User: The target is a 6-bladed beta-propeller from Bacteroidales.

Target sequence: MSRIATLLFIFMLSFFAGNVYGQYSKDGYRFEHKIKAPRVRRPIAHELMLDPQGKHLIVTYSSHPTVVVLYDTNNWLEKATYQIPKWFDLSNSFMGPKGKFLYLDFERYSSKYRRINLQTNEIDTLECYETPRGCIPKEGGVPQKEVYTDDKTYYIAINKRNRRDILVFRKED

Starting binder: DEERKERLLDLFEKHMADQIEVFMLEFREMVEKAGAKNAEEYFRNPENVKKFLKNLKEFIEDLGFLYKDFEEGLRE

Backbone model:
Amino acid sequence: MSRIATLLFIFMLSFFAGNVYGQYSKDGYRFEHKIKAPRVRRPIAHELMLDPQGKHLIVTYSSHPTVVVLYDTNNWLEKATYQIPKWFDLSNSFMGPKGKFLYLDFERYSSKYRRINLQTNEIDTLECYETPRGCIPKEGGVPQKEVYTDDKTYYIAINKRNRRDILVFRKED
Amino acid sequence: DEERKERLLDLFEKHMADQIEVFMLEFREMVEKAGAKNAEEYFRNPENVKKFLKNLKEFIEDLGFLYKDFEEGLRE
Repeated sequence: MSRIATLLFIFMLSFFAGNVYGQYSKDGYRFEHKIKAPRVRRPIAHELMLDPQGKHLIVTYSSHPTVVVLYDTNNWLEKATYQIPKWFDLSNSFMGPKGKFLYLDFERYSSKYRRINLQTNEIDTLECYETPRGCIPKEGGVPQKEVYTDDKTYYIAINKRNRRDILVFRKED
Repeated sequence: DEERKERLLDLFEKHMADQIEVFMLEFREMVEKAGAKNAEEYFRNPENVKKFLKNLKEFIEDLGFLYKDFEEGLRE
């Protein structure tokens, strides 16, 4: 209770305390591309995931409804967009081993997952024991806000300055 | 049970913190785009006051949606 009031008070006190900092950078990587958030009401980029082959970047945006966008890592263009009616933290969400299904833990206080078929765009609901990982004890998960491709060619991060843009960096030669 | 409710409360507080942070960043961006040196200068222009109040309303609405999701989670 008082923690929420304290957060609002701290926000008001610190609102104009900081100076504009330099652009986000990553040692050994050069900025290549900026992915804009989808045109929805007040999107907040929340979590990044890569499919097992690194061909797709999945971004969840905390909006109403929650929006999940699939981007092609060759050109960083949107391939698909999904709307999920719940708005809460995604923990234990994952890509299936063949990259055909996205499993979203949207109801972490329950055993249910939402499964997105990335080829048909169908969405259904599963019990946790029906997923490839089964029922894993729920822990306080931290959404992934930055990722590397397996070959380290790309570093991808949520822009800390606006929490909307996705910044793509390519490894320097 | 109590453990579940504590985790749900922690999740709600985490999302509240995210919303507050984003609202702060949005306002900083609005001040910068308007060419104002600070909030005082920004608010002297009535059009900027309107833009701020609109974004504040949307922020409050998003907190309302977050609270509803939290409340539904408590009943499940």

Model: Every structure here is computed, and each effect comes from comparing predicted interfaces, not from measurement.

User: What does H15M+L25E do in the binder's first helix?

Model: It is expected to hurt. Binder His15 only grazes the target, whereas Met15 rests against target Trp87 and Phe88. Glu25 keeps Leu25's contacts with target Arg161 and Asn162 and adds a salt bridge to Arg161. However, binder Gln19 loses its hydrogen bond to target Arg42, and Leu11 leaves target Arg108. These losses may outweigh the gains.

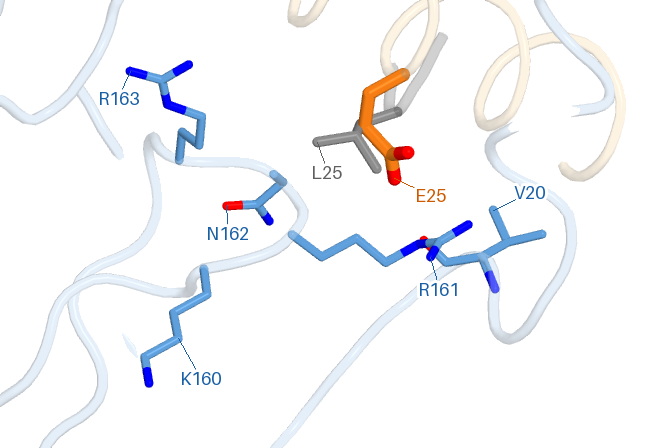
L25E near target Arg161 and Asn162, with the old side chain gray, the new one orange and target residues blue. Only one of the repeated predictions is pictured each time, with dashes for its possible hydrogen bonds; the text counts only contacts that most of the models share.

User: And H15A alone?

Model: The prediction is essentially unchanged, so the starting design remains the reference. Histidine brushes target His46, Ser62, Phe88 and Asp89, and alanine brushes only Phe88. The binder shifts, but the histidine apparently contributes little at this stage.

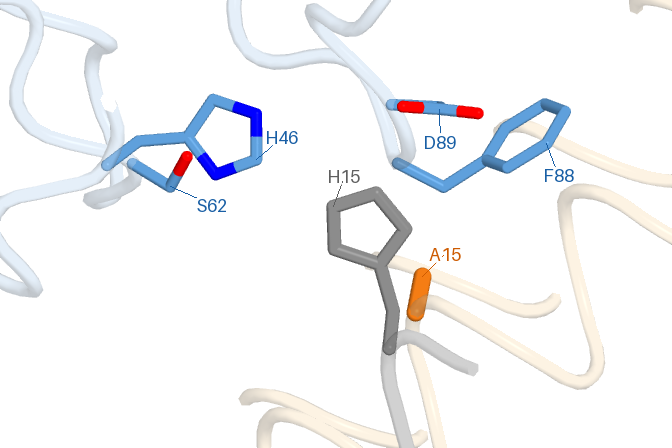
H15A with target His46, Ser62, Phe88 and Asp89.

User: How about L25Y+A39L?

Model: This variant underperforms badly in silico. Binder Leu25 lies against target Arg161 and Asn162, while Ala39, in helix 2, has no consistent target contact. Both side chains grow, but the variant cannot be placed reliably, so contacts cannot explain the drop.

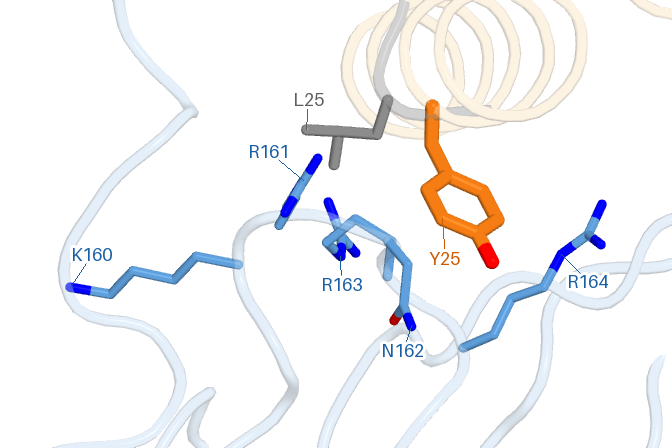
L25Y beside the target loop from Lys160 to Arg164.

User: What happens with D62F, in helix 3?

Model: It is expected to help, and becomes the reference. Binder Asp62 forms salt bridges with target Arg41 and Arg42. Phenylalanine gives these up but packs against both arginines and target His64, and as the binder shifts, its Glu26 gains a salt bridge to target Arg164. Arginine's flat charged group and long carbon chain can both lie against an aromatic ring, which may explain the gain.

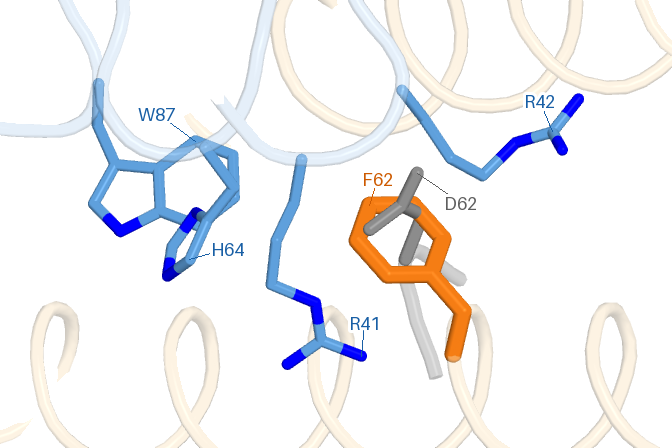
D62F among target Arg41, Arg42, His64 and Trp87.

User: What about adding V22Y+L53V?

Model: The pair underperforms in silico. In helix 1, binder Val22 touches target Ile44 and Arg163, while Tyr22 touches Arg42, Ile44 and Arg164. Binder Glu26 loses its bridge to Arg164, and Gln19 its hydrogen bond to the Arg42 backbone, perhaps through crowding by the ring. Position 53, in helix 3, makes no steady target contact either way, though it could affect the fold.

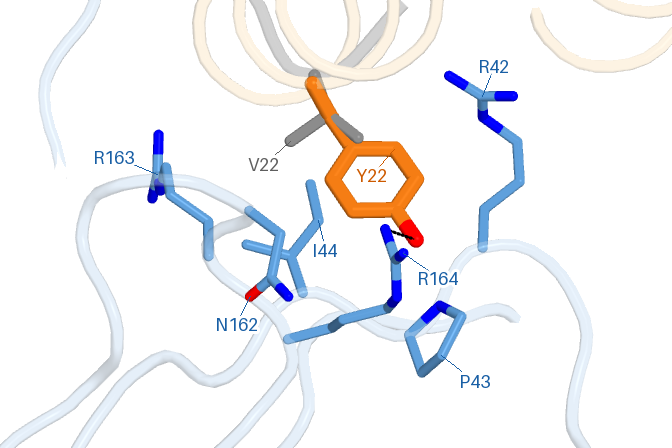
V22Y with target Arg42, Ile44, Arg163 and Arg164.

User: And E26D+F65I?

Model: This variant outperforms the reference in silico and replaces it. In helix 1, binder Glu26 bridges target Arg42 and Arg164, while the shorter aspartate keeps only Arg164. In helix 3, Ile65 sits against target His64, as Phe65 does. The contacts don't explain the gain, and neither mutation can be credited alone.

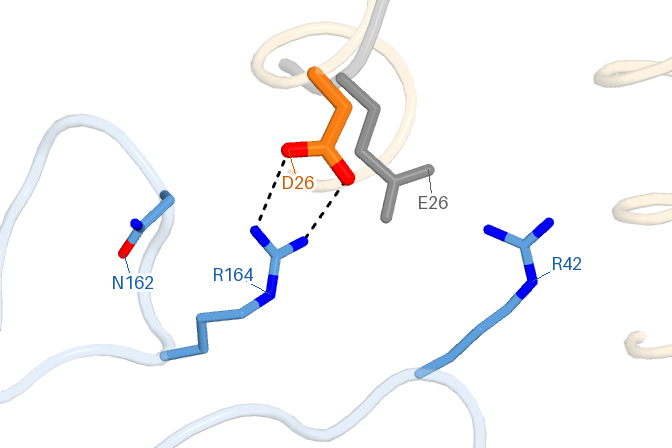
E26D near target Arg42, Asn162 and Arg164.

User: What do the charge reversals R7E+E21K do in helix 1?

Model: Together they are expected to hurt. Binder Arg7 hardly reaches target Glu107, whereas Glu7 makes a salt bridge with target Arg108. But binder Glu21's bridge to target Arg163 gives way to a lysine near that same positive charge. The repulsion plausibly costs more than the new bridge earns.

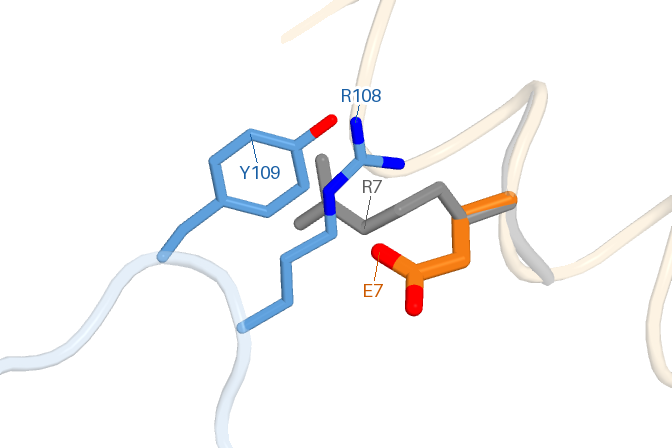
R7E near target Arg108 and Tyr109, with the old binder laid onto the new pose.

User: How does F62P fare?

Model: It is expected to hurt severely. Binder Phe62 spans target Arg41, Arg42 and His64, while proline touches only Arg42, and the binder moves. Proline also lacks the backbone NH that helices use for hydrogen bonding, so distortion of helix 3 may add to the lost packing.

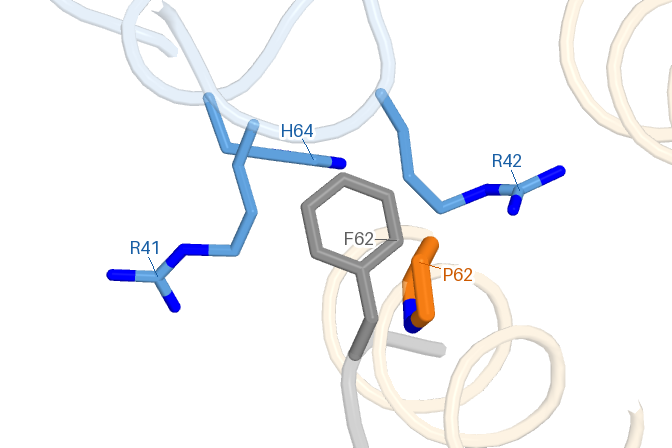
F62P with target Arg41, Arg42 and His64.

User: And E58V+F59R, in the same helix?

Model: In silico it underperforms by a wide margin, with no dependable placement on the target. In the reference, binder Glu58 grazes target Arg41 and Arg42, and Phe59 leans on Arg42. Removing an acid and adding a positive charge beside these arginines probably creates repulsion.

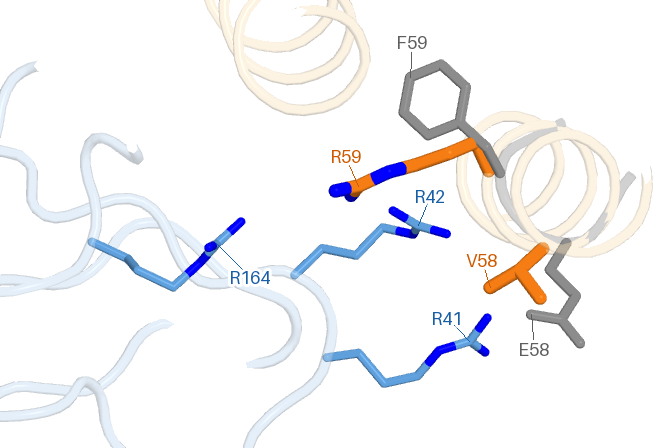
E58V+F59R near target Arg41, Arg42 and Arg164, with the variant laid onto the earlier design's pose.

User: What about A39P, in helix 2?

Model: No real change is expected, and the reference stays. Binder Ala39 now skims target Leu13, while proline packs against target Phe16. This contact seems peripheral, and proline is tolerated here.

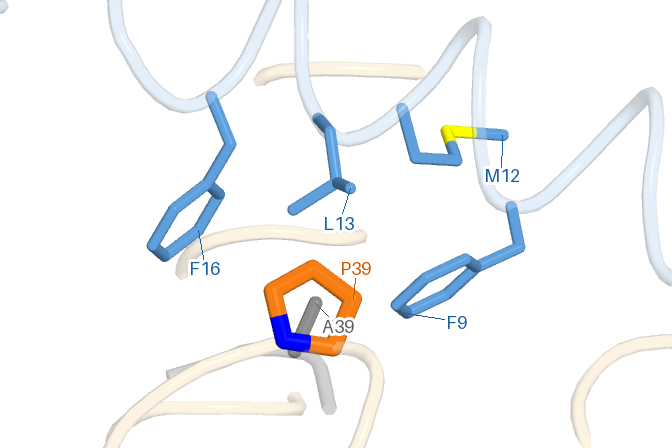
A39P near target Phe9, Met12, Leu13 and Phe16.

User: What does D26Y do?

Model: It underperforms sharply in silico. Binder Asp26's salt bridge to target Arg164 disappears, tyrosine finds no lasting contact, and the binder shifts. As a single mutation, this suggests that the small acid helps hold helix 1 in place.

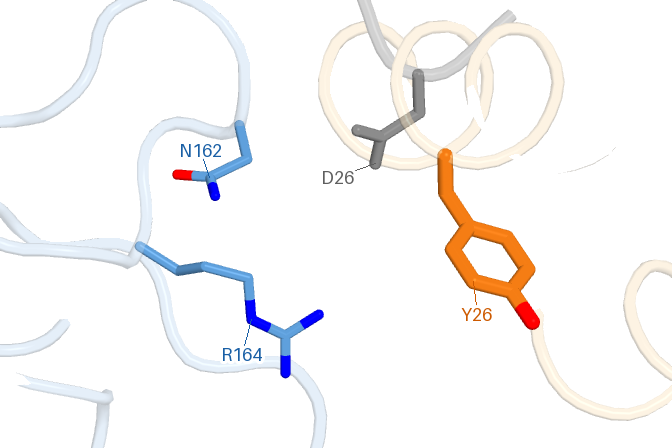
D26Y beside target Asn162 and Arg164.

User: And E21Q+F27M, both in helix 1?

Model: It performs about like the reference and is not carried forward. Binder Gln21 replaces glutamate's salt bridge to target Arg163 with a hydrogen bond. Phe27 rests on target Met12, whereas Met27 only brushes target Phe15. Alongside the lysine variant, this suggests that position 21 accepts a neutral polar group more readily than a positive one.

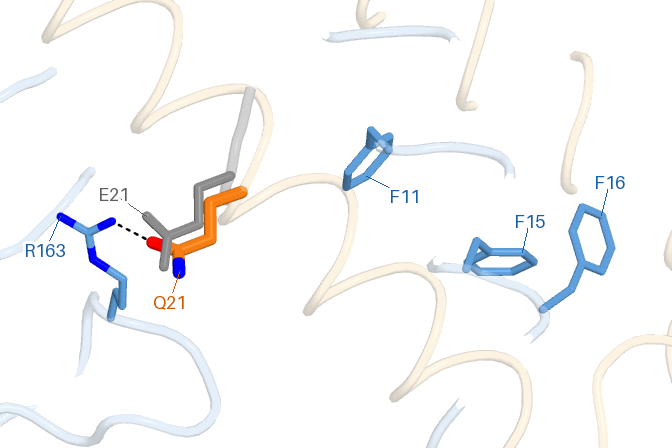
E21Q with target Arg163, Phe11, Phe15 and Phe16.

User: How about D26R+F70R?

Model: These mutations are expected to hurt greatly, and no trustworthy pose emerges. Arginine replaces the binder acid that pairs with target Arg164, probably turning attraction into repulsion. Binder Phe70, in helix 3, has no regular target contact, but charging it could disturb the binder's own packing.

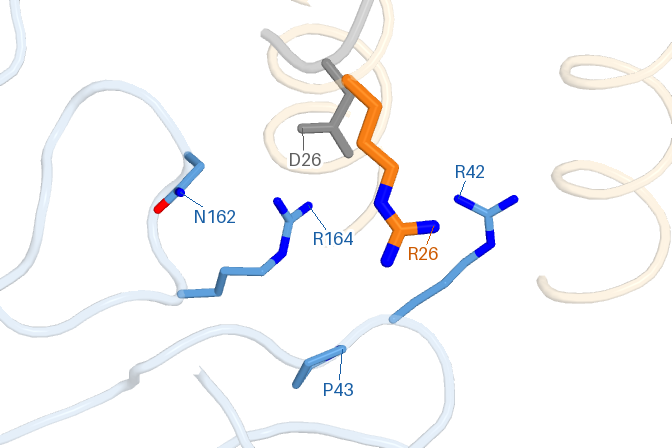
D26R near target Arg42 and Arg164, with the variant laid onto the earlier design's pose.

User: What happens with H15V+L25Y?

Model: The variant underperforms in silico. Binder His15 now contacts target Ser62 and Trp87, and valine keeps only Trp87. Leu25 lies against target Val20, Arg161 and Arg163, while tyrosine meets Arg161 and Asn162. The binder shifts, losing salt bridges from its Glu32 to target Arg161 and its Glu72 to target Lys86. Leucine may fit this loop better, though no variant changes position 25 alone.

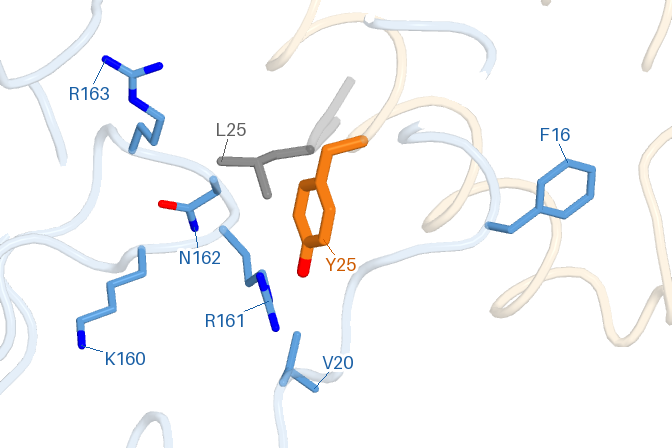
L25Y with target Val20, Arg161, Asn162 and Arg163.

User: And E58D+F59L?

Model: This pair is expected to help and becomes the reference. Where binder Glu58 scarcely meets target Arg41 and Arg42, Asp58 forms salt bridges with both. Leu59 preserves phenylalanine's packing against Arg42. The binder shifts, and its His15 hydrogen-bonds to the backbone of target Phe88. The smaller side chains may let helix 3 settle against the arginines, though their effects cannot be separated.

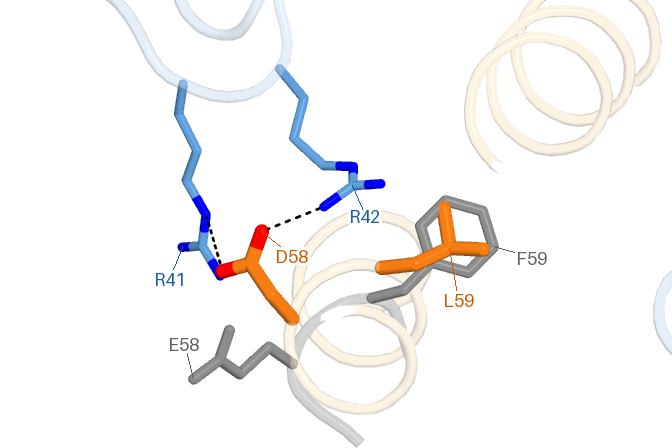
E58D+F59L beside target Arg41 and Arg42.

User: Which design is best overall?

Model: The one carrying E26D+E58D+F59L+D62F+F65I, which far outperforms the start in silico and has a confidently predicted interface.

Its sequence: DEERKERLLDLFEKHMADQIEVFMLDFREMVEKAGAKNAEEYFRNPENVKKFLKNLKDLIEFLGILYKDFEEGLRE

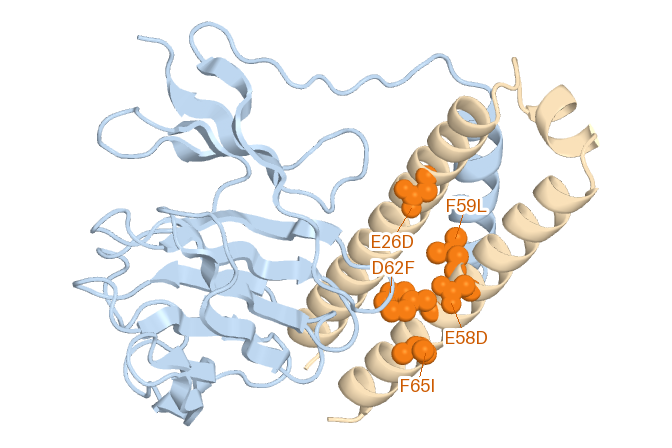
The final complex, with the target pale blue, the binder pale orange and side chains that differ from the start as orange spheres.

User: What does this target want from a binder?

Model: The predictions favor both acids and nonpolar packing around the target's arginine-rich loops. In binder helix 3, that means an aromatic ring at 62 against target Arg41, Arg42 and His64, a short acid at 58 bridging both arginines, and aliphatic side chains at 59 and 65 against Arg42 and His64, respectively. Of these, only position 62 is tested alone.

In binder helix 1, they favor a small acid at 26 for target Arg164, an acid or neutral amide at 21 for Arg163, and modest hydrophobic residues at 22 and 25 for target Ile44 and the Arg161 loop. They disfavor proline at 62 and tyrosine at 26 and, on the evidence of paired mutations, tyrosine at 22 or 25 and positive charges at 21, 26 or 59, which face the target's arginines.